# Recognition of a PhoU Domain-Containing Protein by a Minibinder

The target was a PhoU domain-containing protein from Chitinophaga silvisoli, or possibly one domain of it: MVQQKLKAAFLKLHADLIQAEERHRRRTVEDSEDLFVDLILLAHYVKEEISDRIANNDWDTINLTVLIAPYGKMPIAMAVRFTLLRIYKIAKDIGVHAEIDRILSIKSL

The starting design was a minibinder of 84 residues: SERERRLRREELLANLMIVVQRRRQRLLSSGEYSEAEVRERLAKRYMPKFQGVSPEQLEAALKEFKDKTPGEIMNSDLIKEMAQ

Here is the predicted structure of the unmutated complex.
């Protein structure tokens, strides 16, 4: 079902974001090298698998409830917005802000 | 549609290459590695991230794009071939 696919896609995004934030916090040279590439992959995943589905949505889909740590449960549209802000924060810190902005059109948020 | 999926894959591969080229410039600026050593290191490290791209294609792309702007990478025939 569309809702189950979207919920699963968000679960993967959330797990990958948490892993990216942990790698960023560690700040090893090797983690920084891979983090550039993985953040690009994460941004494309959000655009392709989540944002387009939310943008084409009926009411039931935009109010689908998901769990997002550390905030708890909320509608998926709001949860995705929080994940985008967290991705953007990492992107600024590691110097891929322009690339992420281009992929996600963050200015339009 | 298939056209939209291909264009998005082209964009993904180009953005990955742009970031890898930035890493290439940092490594070359250190003076510790030759251009060939940097290319080999980058190909080995990032091959798993370029799924569906052959090692030969990735190596050729790293060589081809060494002096290209992001716009030139985005519009290249090589990125289009890699995106298939």
């Amino acid at each position: 079902m569309v809702q189950q696919k979207l919920k699963a896609a968000f679960l993967k995004l959330h797990a990958d974001l948490i892993q990216a934030e942990e790698r960023h916090r560690r700040r090893t040279v090797e983690d920084s090298e891979d983090l550039f590439v993985d953040l690009i992959l994460l941004a494309h995943y959000v655009k392709e698998e989540i944002s387009d589905r939310i943008a084409n949505n009926d009411w039931d889909t935009i109010n689908l409830t998901v769990l997002i740590a550390p905030y708890g449960k909320m509608p998926i549209a709001m949860a995705v917005r929080f994940t985008l802000l967290r991705i953007y924060k990492i992107a600024k810190d590691i110097g891929v802000h322009a690339e992420i902005d281009r992929i996600l059109s963050i200015k339009s948020l | 549609s298939e056209r939209e999926r291909r264009l998005r894959r082209e964009e993904l591969l180009a953005n990955l290459m742009i970031v890898v080229q930035r890493r290439r410039q940092r490594l070359l600026s250190s003076g510790e590695y030759s251009e060939a050593e940097v290319r080999e290191r980058l190909a080995k490290r990032y091959m798993p991230k370029f799924q569906g791209v052959s090692p030969e294609q990735l190596e050729a792309a790293l060589k081809e794009f060494k002096d290209k702007t992001p716009g030139e990478i985005m519009n290249s025939d090589l990125i289009k071939e890699m995106a298939q």

The site was helical, with a nonpolar patch formed by target Phe36, Val37, Ile40 and Leu41 beside His44. Around it lay the target's acidic Glu33, Asp34, Asp38, Glu48, Asp52 and Glu99. The binder's first helix ran across this surface, and its second helix met the edge near target Asp34.

All structures and binding outcomes here were computed predictions, with no experimental measurement behind them. Each mutant was made from, and compared with, the best design so far, called the incumbent.

## 1. L16A

Binder Leu16, in the first helix, rested against target Val37, Ile40 and Leu41. The L16A mutant was predicted to be a worse binder than the incumbent. It could not be placed reliably on the target, probably because a methyl group was too short to cover the nonpolar patch.

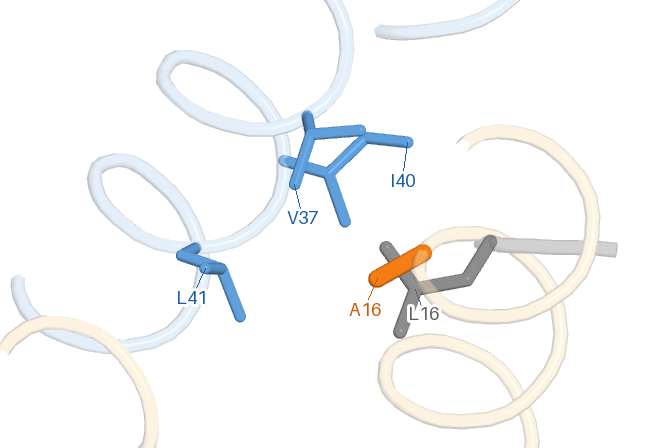
L16A beside target Val37, Ile40 and Leu41, with the old side chain gray, the new one orange and target residues blue. The close-ups each come from a single predicted structure, whose polar contacts are dashed; some don't hold up in repeat predictions, and the text doesn't count them.

## 2. R45Q

Binder Arg45, in the second helix, formed a salt bridge with target Asp34. With R45Q in the sequence, predicted affinity was about the same, and the incumbent stayed. Glutamine hydrogen-bonded to Asp34, while binder Arg23 gained packing and a salt bridge with target Glu30, which may have offset the lost ion pair.

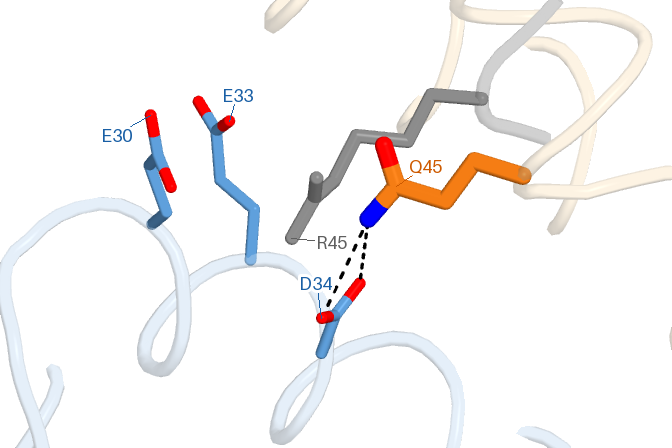
R45Q with target Glu30, Glu33 and Asp34.

## 3. L12D

Binder Leu12, in the first helix, lay against target Leu41 and His44. L12D gave a worse predicted binder, with no dependable pose. A likely cause was the cost of stripping water from a carboxylate at a position suited to hydrocarbon.

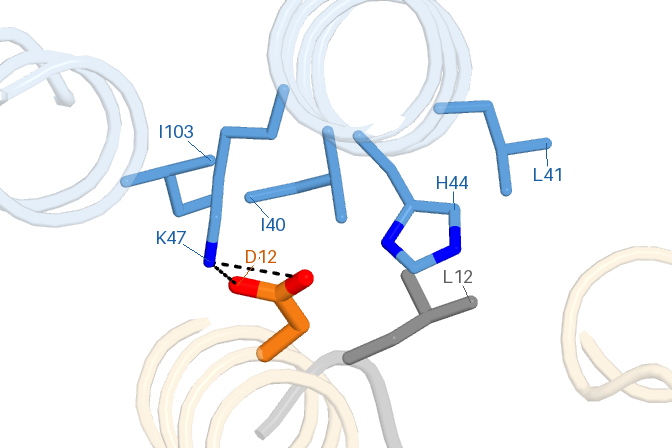
L12D among target Ile40, Leu41, His44, Lys47 and Ile103.

## 4. R22I

Binder Arg22, in the first helix, paired with target Glu99 and hydrogen-bonded to the backbone of target Gly95. The R22I mutant was modelled as a worse binder than the incumbent. Its placement was uncertain, plausibly because isoleucine could supply neither polar interaction.

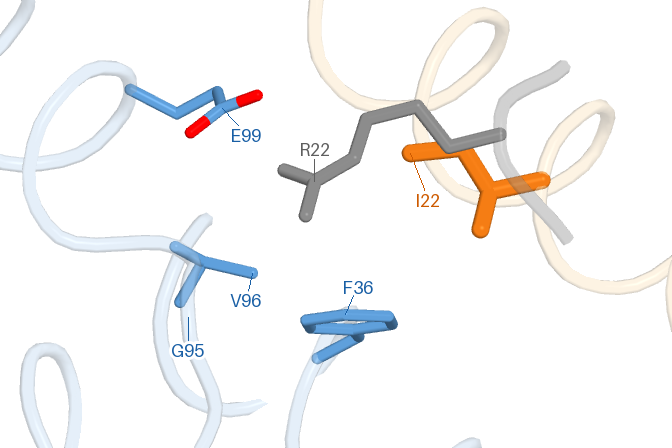
R22I near target Phe36, Gly95, Val96 and Glu99.

## 5. K49D

Binder Lys49, in the second helix, touched target Val37 and Leu41 and formed a salt bridge with target Asp38. Once K49D was present, predicted affinity was higher, and the mutation was carried forward.

Aspartate kept the packing but lost the bridge. Binder Arg8 also stopped packing against target Glu48, and binder Arg45 came near the like-charged target Arg23. These contacts did not explain the gain.

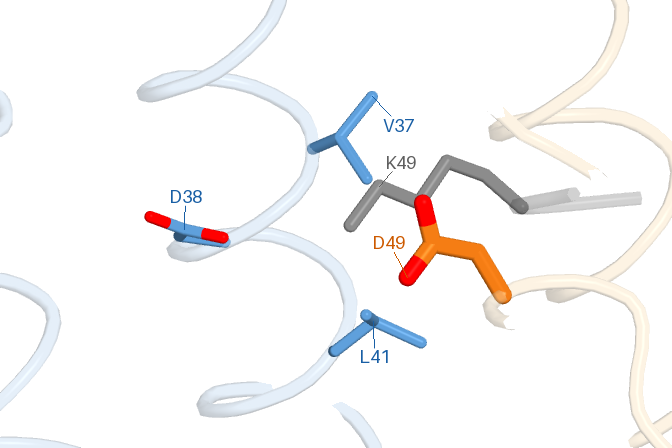
K49D with target Val37, Asp38 and Leu41.

## 6. L16G

In the new incumbent, binder Leu16 still covered target Val37, Ile40 and Leu41. L16G gave a far worse predicted binder, and no convincing complex emerged. Glycine removed the side chain altogether and may also have loosened the helix.

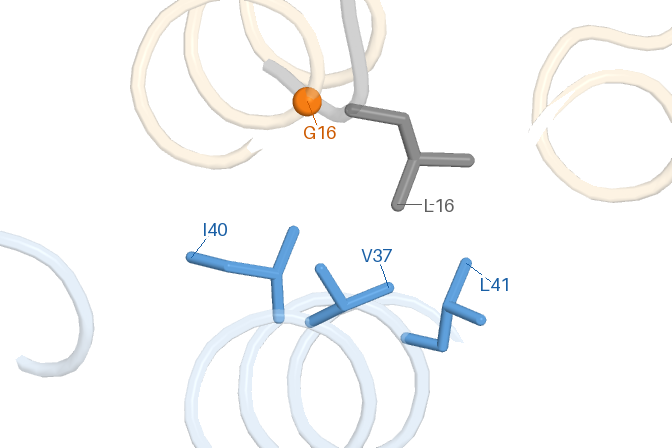
L16G facing target Val37, Ile40 and Leu41.

## 7. R23G

Binder Arg23, in the first helix, lay along target Glu33 and now paired with target Asp34. The R23G mutant was predicted to bind less well than the incumbent. Glycine only grazed Glu33, binder Arg8 lost a salt bridge to target Glu48, and binder Tyr46 lost a hydrogen bond to Asp34. The positive side chain had probably helped steady the wider interface.

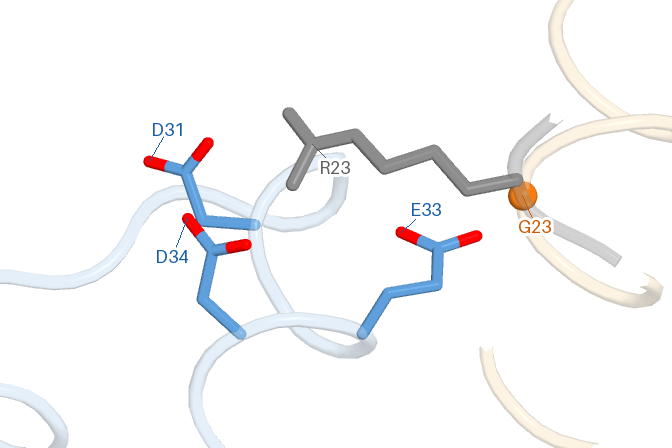
R23G near target Asp31, Glu33 and Asp34.

## 8. L16K

This mutation put lysine in place of binder Leu16, the partner of target Val37, Ile40 and Leu41. With L16K in place, computed affinity was far lower. No trustworthy pose was found, suggesting that lysine's methylene groups could not make up for bringing a charge onto a nonpolar surface.

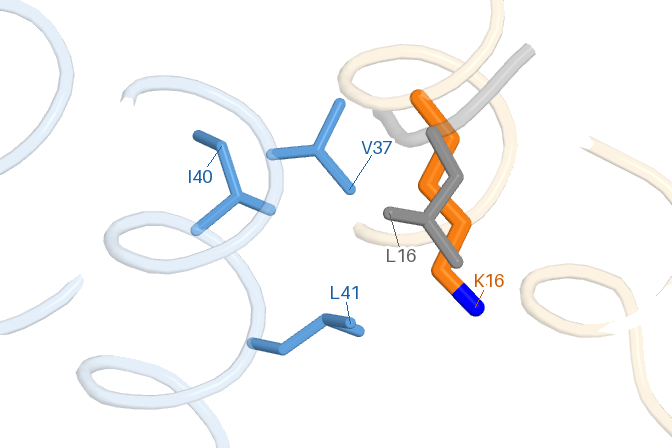
L16K opposite target Val37, Ile40 and Leu41.

## 9. L16M

Methionine replaced binder Leu16 over target Val37, Ile40 and Leu41. The prediction for L16M was a worse binder. Methionine still reached Val37 and Leu41, but not Ile40. Its unbranched, flexible chain may have fitted less snugly and cost more to immobilize.

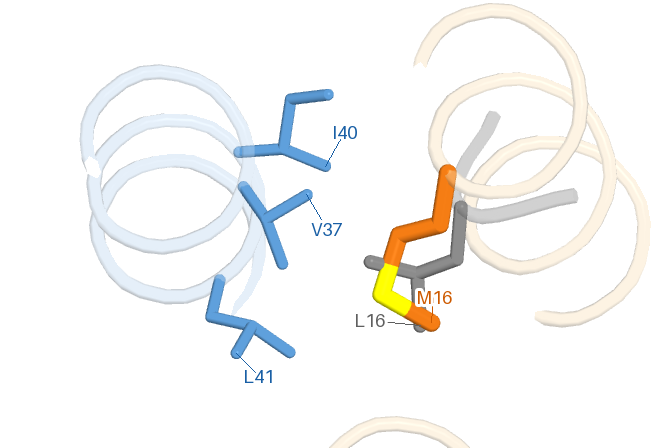
L16M with target Val37, Ile40 and Leu41.

## 10. L12Q

At this stage binder Leu12 leaned on target His44. The L12Q mutant was predicted to be a far worse binder than the incumbent. Like the aspartate mutant, it lacked a reliable pose. Since glutamine is neutral, the shared problem was probably the loss of nonpolar surface.

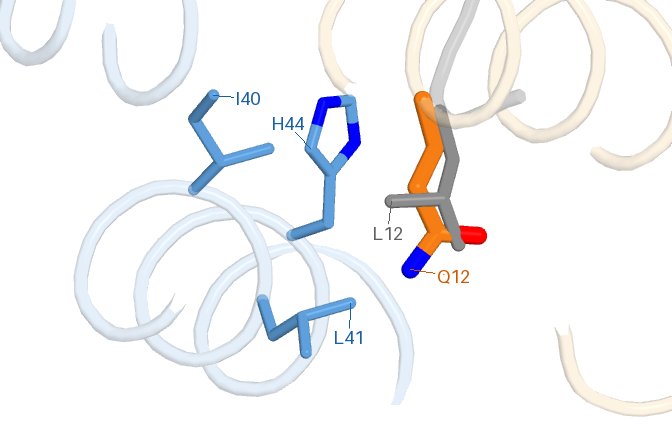
L12Q beside target Ile40, Leu41 and His44.

## 11. N15H

Binder Asn15, in the first helix, touched target Ile40 and hydrogen-bonded to target His44. Once N15H was introduced, expected affinity was lower. Histidine kept both interactions and also reached target Ile103, so the contacts left the decline unexplained.

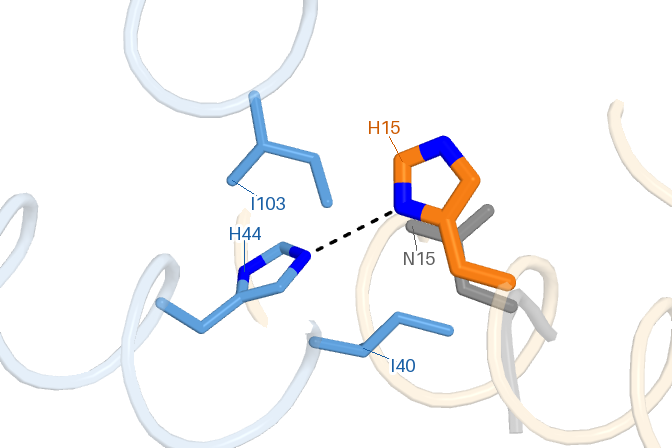
N15H among target Ile40, His44 and Ile103.

## 12. L16I

Binder Leu16, seated on target Val37, Ile40 and Leu41, was exchanged for its isomer. L16I brought essentially no change in predicted binding and was not retained. Isoleucine touched only Val37 yet fared better than methionine had, suggesting that a branched aliphatic side chain mattered more than the breadth of contact.

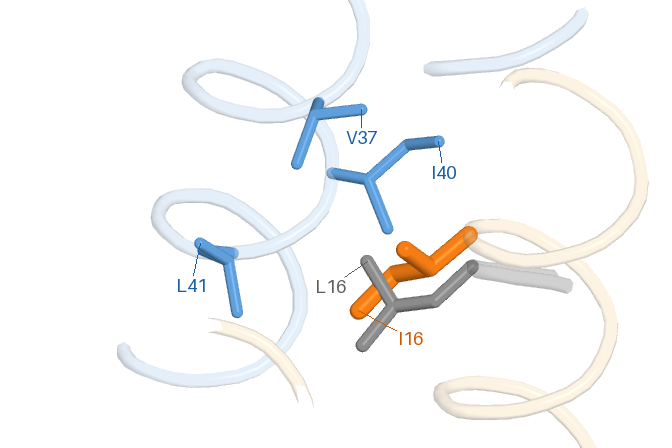
L16I alongside target Val37, Ile40 and Leu41.

## 13. R23K

Binder Arg23 rested on target Glu33 and formed a salt bridge with target Asp34. The R23K mutant was predicted to be a better binder than the incumbent, and the mutation joined K49D.

Lysine preserved both interactions, while binder Arg26 gained packing against target Glu30, and binder Tyr46 against Asp34. Taken with the glycine result, this suggested that the position favored a positive charge, and that a smaller charged group let its neighbors settle closer.

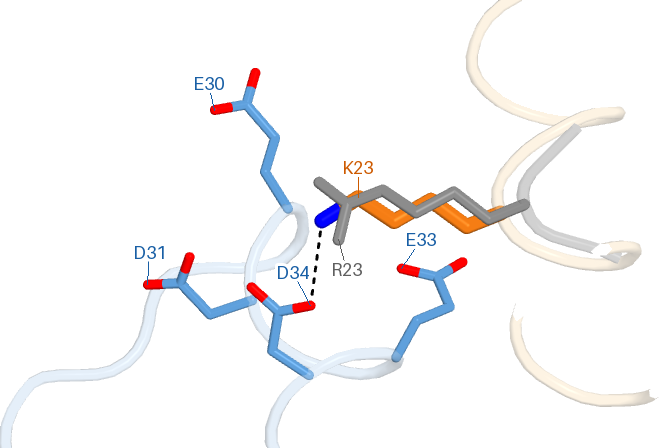
R23K near target Glu30, Asp31, Glu33 and Asp34.

## 14. R5Y

Binder Arg5, early in the first helix, made only glancing contact with target Glu48. With R5Y in the sequence, predicted affinity fell. Tyrosine found no lasting partner, and binder Arg8 lost its salt bridge to Glu48. Arg5 may have contributed through longer-range attraction to this acidic region.

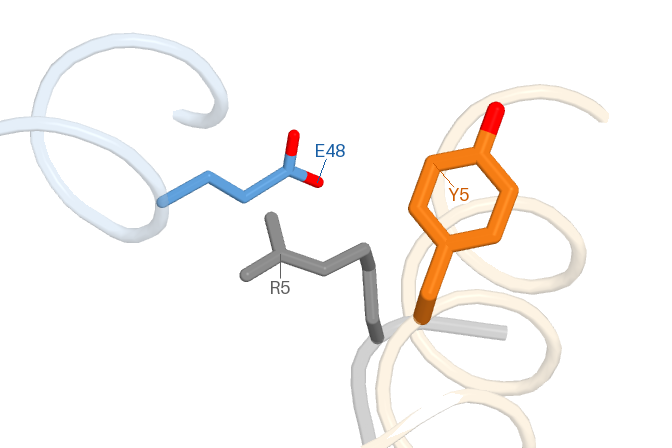
R5Y with target Glu48.

## 15. V19Y

Binder Val19, in the first helix, nestled among target Glu33, Phe36, Val37 and Ile40. V19Y gave a far worse predicted binder, without a well-defined pose. The aromatic ring was probably too large for the space that valine had occupied.

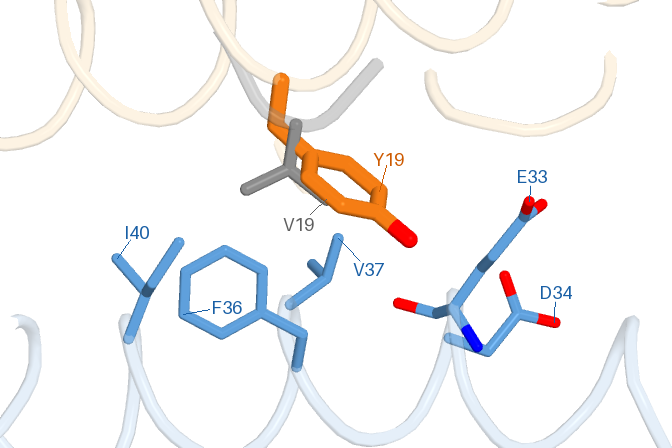
V19Y among target Glu33, Asp34, Phe36, Val37 and Ile40.

## 16. R8E

Binder Arg8, in the first helix, lay against target Glu48 and formed salt bridges with it and target Asp52. The R8E mutant was predicted to bind about as well as the incumbent, which was kept.

Glutamate hydrogen-bonded to target His44 and both packed and paired with target Lys47, which also gained a salt bridge from binder Glu11. This end of the site apparently offered partners for either charge.

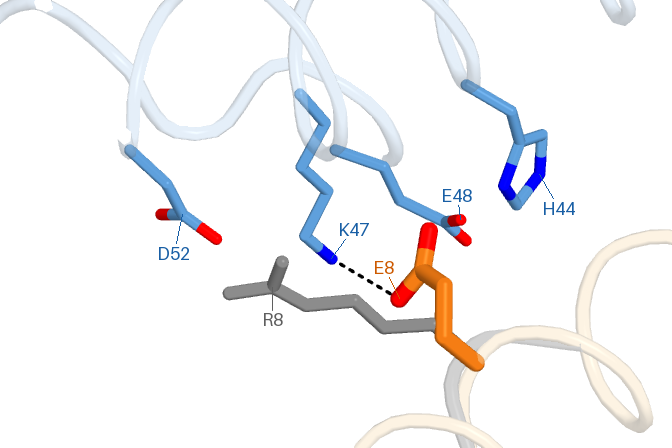
R8E near target His44, Lys47, Glu48 and Asp52.

## 17. V19P

Proline replaced binder Val19 at its contact with target Glu33, Phe36, Val37 and Ile40. Once V19P was present, modelled affinity was higher, and this mutant became the incumbent.

Proline kept the same partners. Binder Glu11 gained a salt bridge to target Lys47, and binder Asn15 reached target Ile103. Meanwhile binder Arg8 lost its bridge to target Glu48, and binder Asp49 left target Val37 and Leu41. Proline usually disturbs a helix, but here its compact ring may have suited the tight space while adjusting how the helix lay.

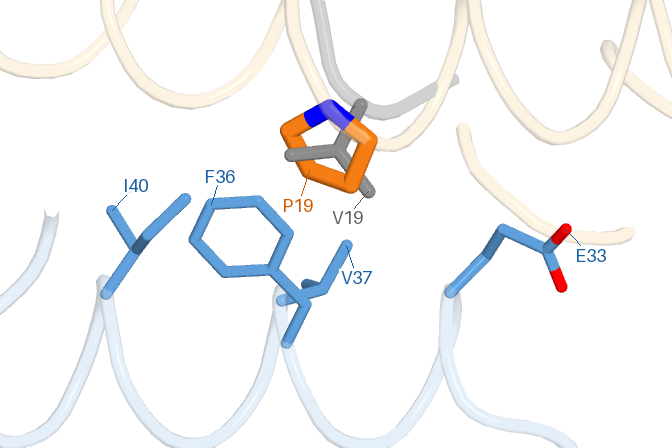
V19P among target Glu33, Phe36, Val37 and Ile40.

## 18. N15A

Binder Asn15 now touched target Ile40 and Ile103 and hydrogen-bonded to target His44. The prediction for N15A was a far worse binder. Alanine held no steady contact, and the binder shifted. Binder Glu11 and Arg22 lost their respective bridges to target Lys47 and Glu99, and binder Pro19 parted from target Glu33. Since histidine had also fallen short, asparagine probably held the helix in register through both its size and its hydrogen bonding.

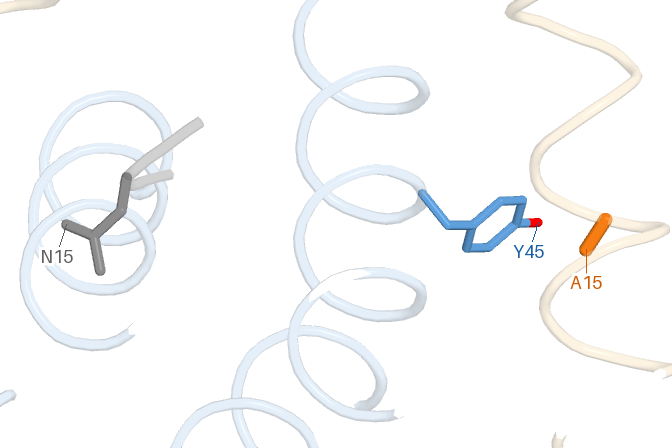
N15A near target Tyr45, with the old binder superimposed on the new pose.

## 19. Y46M

Binder Tyr46, in the second helix, hydrogen-bonded to target Asp34. The Y46M mutant was predicted to be a far worse binder than the incumbent. No credible pose remained, perhaps because methionine lacked both the hydroxyl and the rigid ring that positioned it.

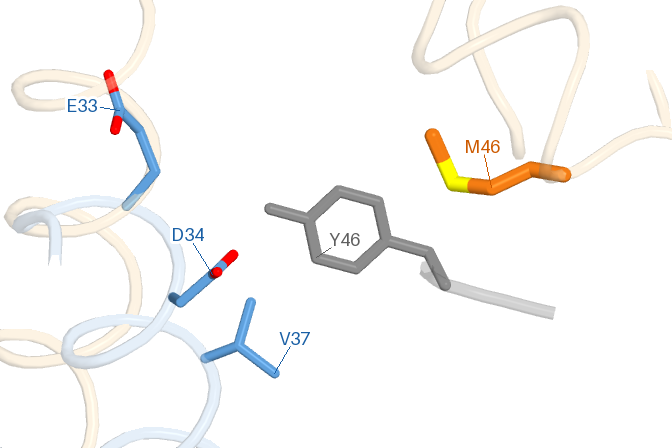
Y46M superimposed on the earlier design's pose, beside target Glu33, Asp34 and Val37.

## The final design and the preferences of the site

The best design overall was V19P+R23K+K49D. It was predicted to bind far better than the starting design, with a confidently modelled interface.

Its sequence was: SERERRLRREELLANLMIPVQRKRQRLLSSGEYSEAEVRERLAKRYMPDFQGVSPEQLEAALKEFKDKTPGEIMNSDLIKEMAQ

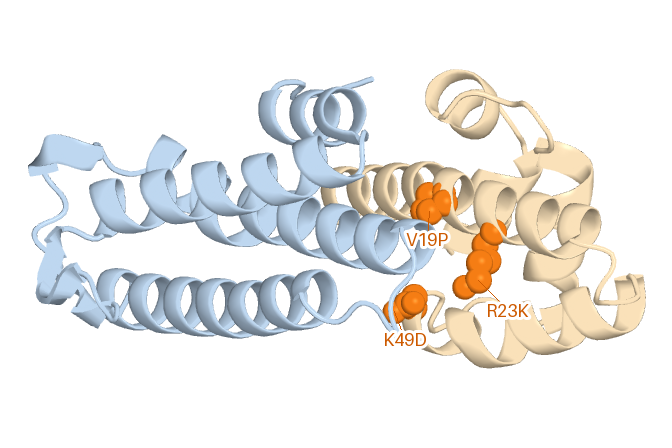
The whole final complex, with the target pale blue, the binder pale orange and side chains that differ from the start as orange spheres.

At the center of the interface, the predictions favored a closely fitted nonpolar face on the binder's first helix. This meant leucine at position 12, leucine or isoleucine at 16, and a compact residue at 19, where proline surpassed valine. They disfavored polar residues at 12, very small or charged residues or methionine at 16, and bulky tyrosine at 19. Binder Asn15, hydrogen-bonded to target His44, was preferred to both a larger and a smaller replacement.

Around this center, the predictions favored partners for the target's acids: binder Arg22 for target Glu99, and binder Lys23 and Tyr46 for target Asp34. They also favored keeping binder Arg5 despite its slight contact. Binder positions 8 and 45 each tolerated a replacement that made other polar contacts, and position 49 did better with aspartate than with a bridging lysine, so a modelled salt bridge alone was a poor guide to which residues mattered.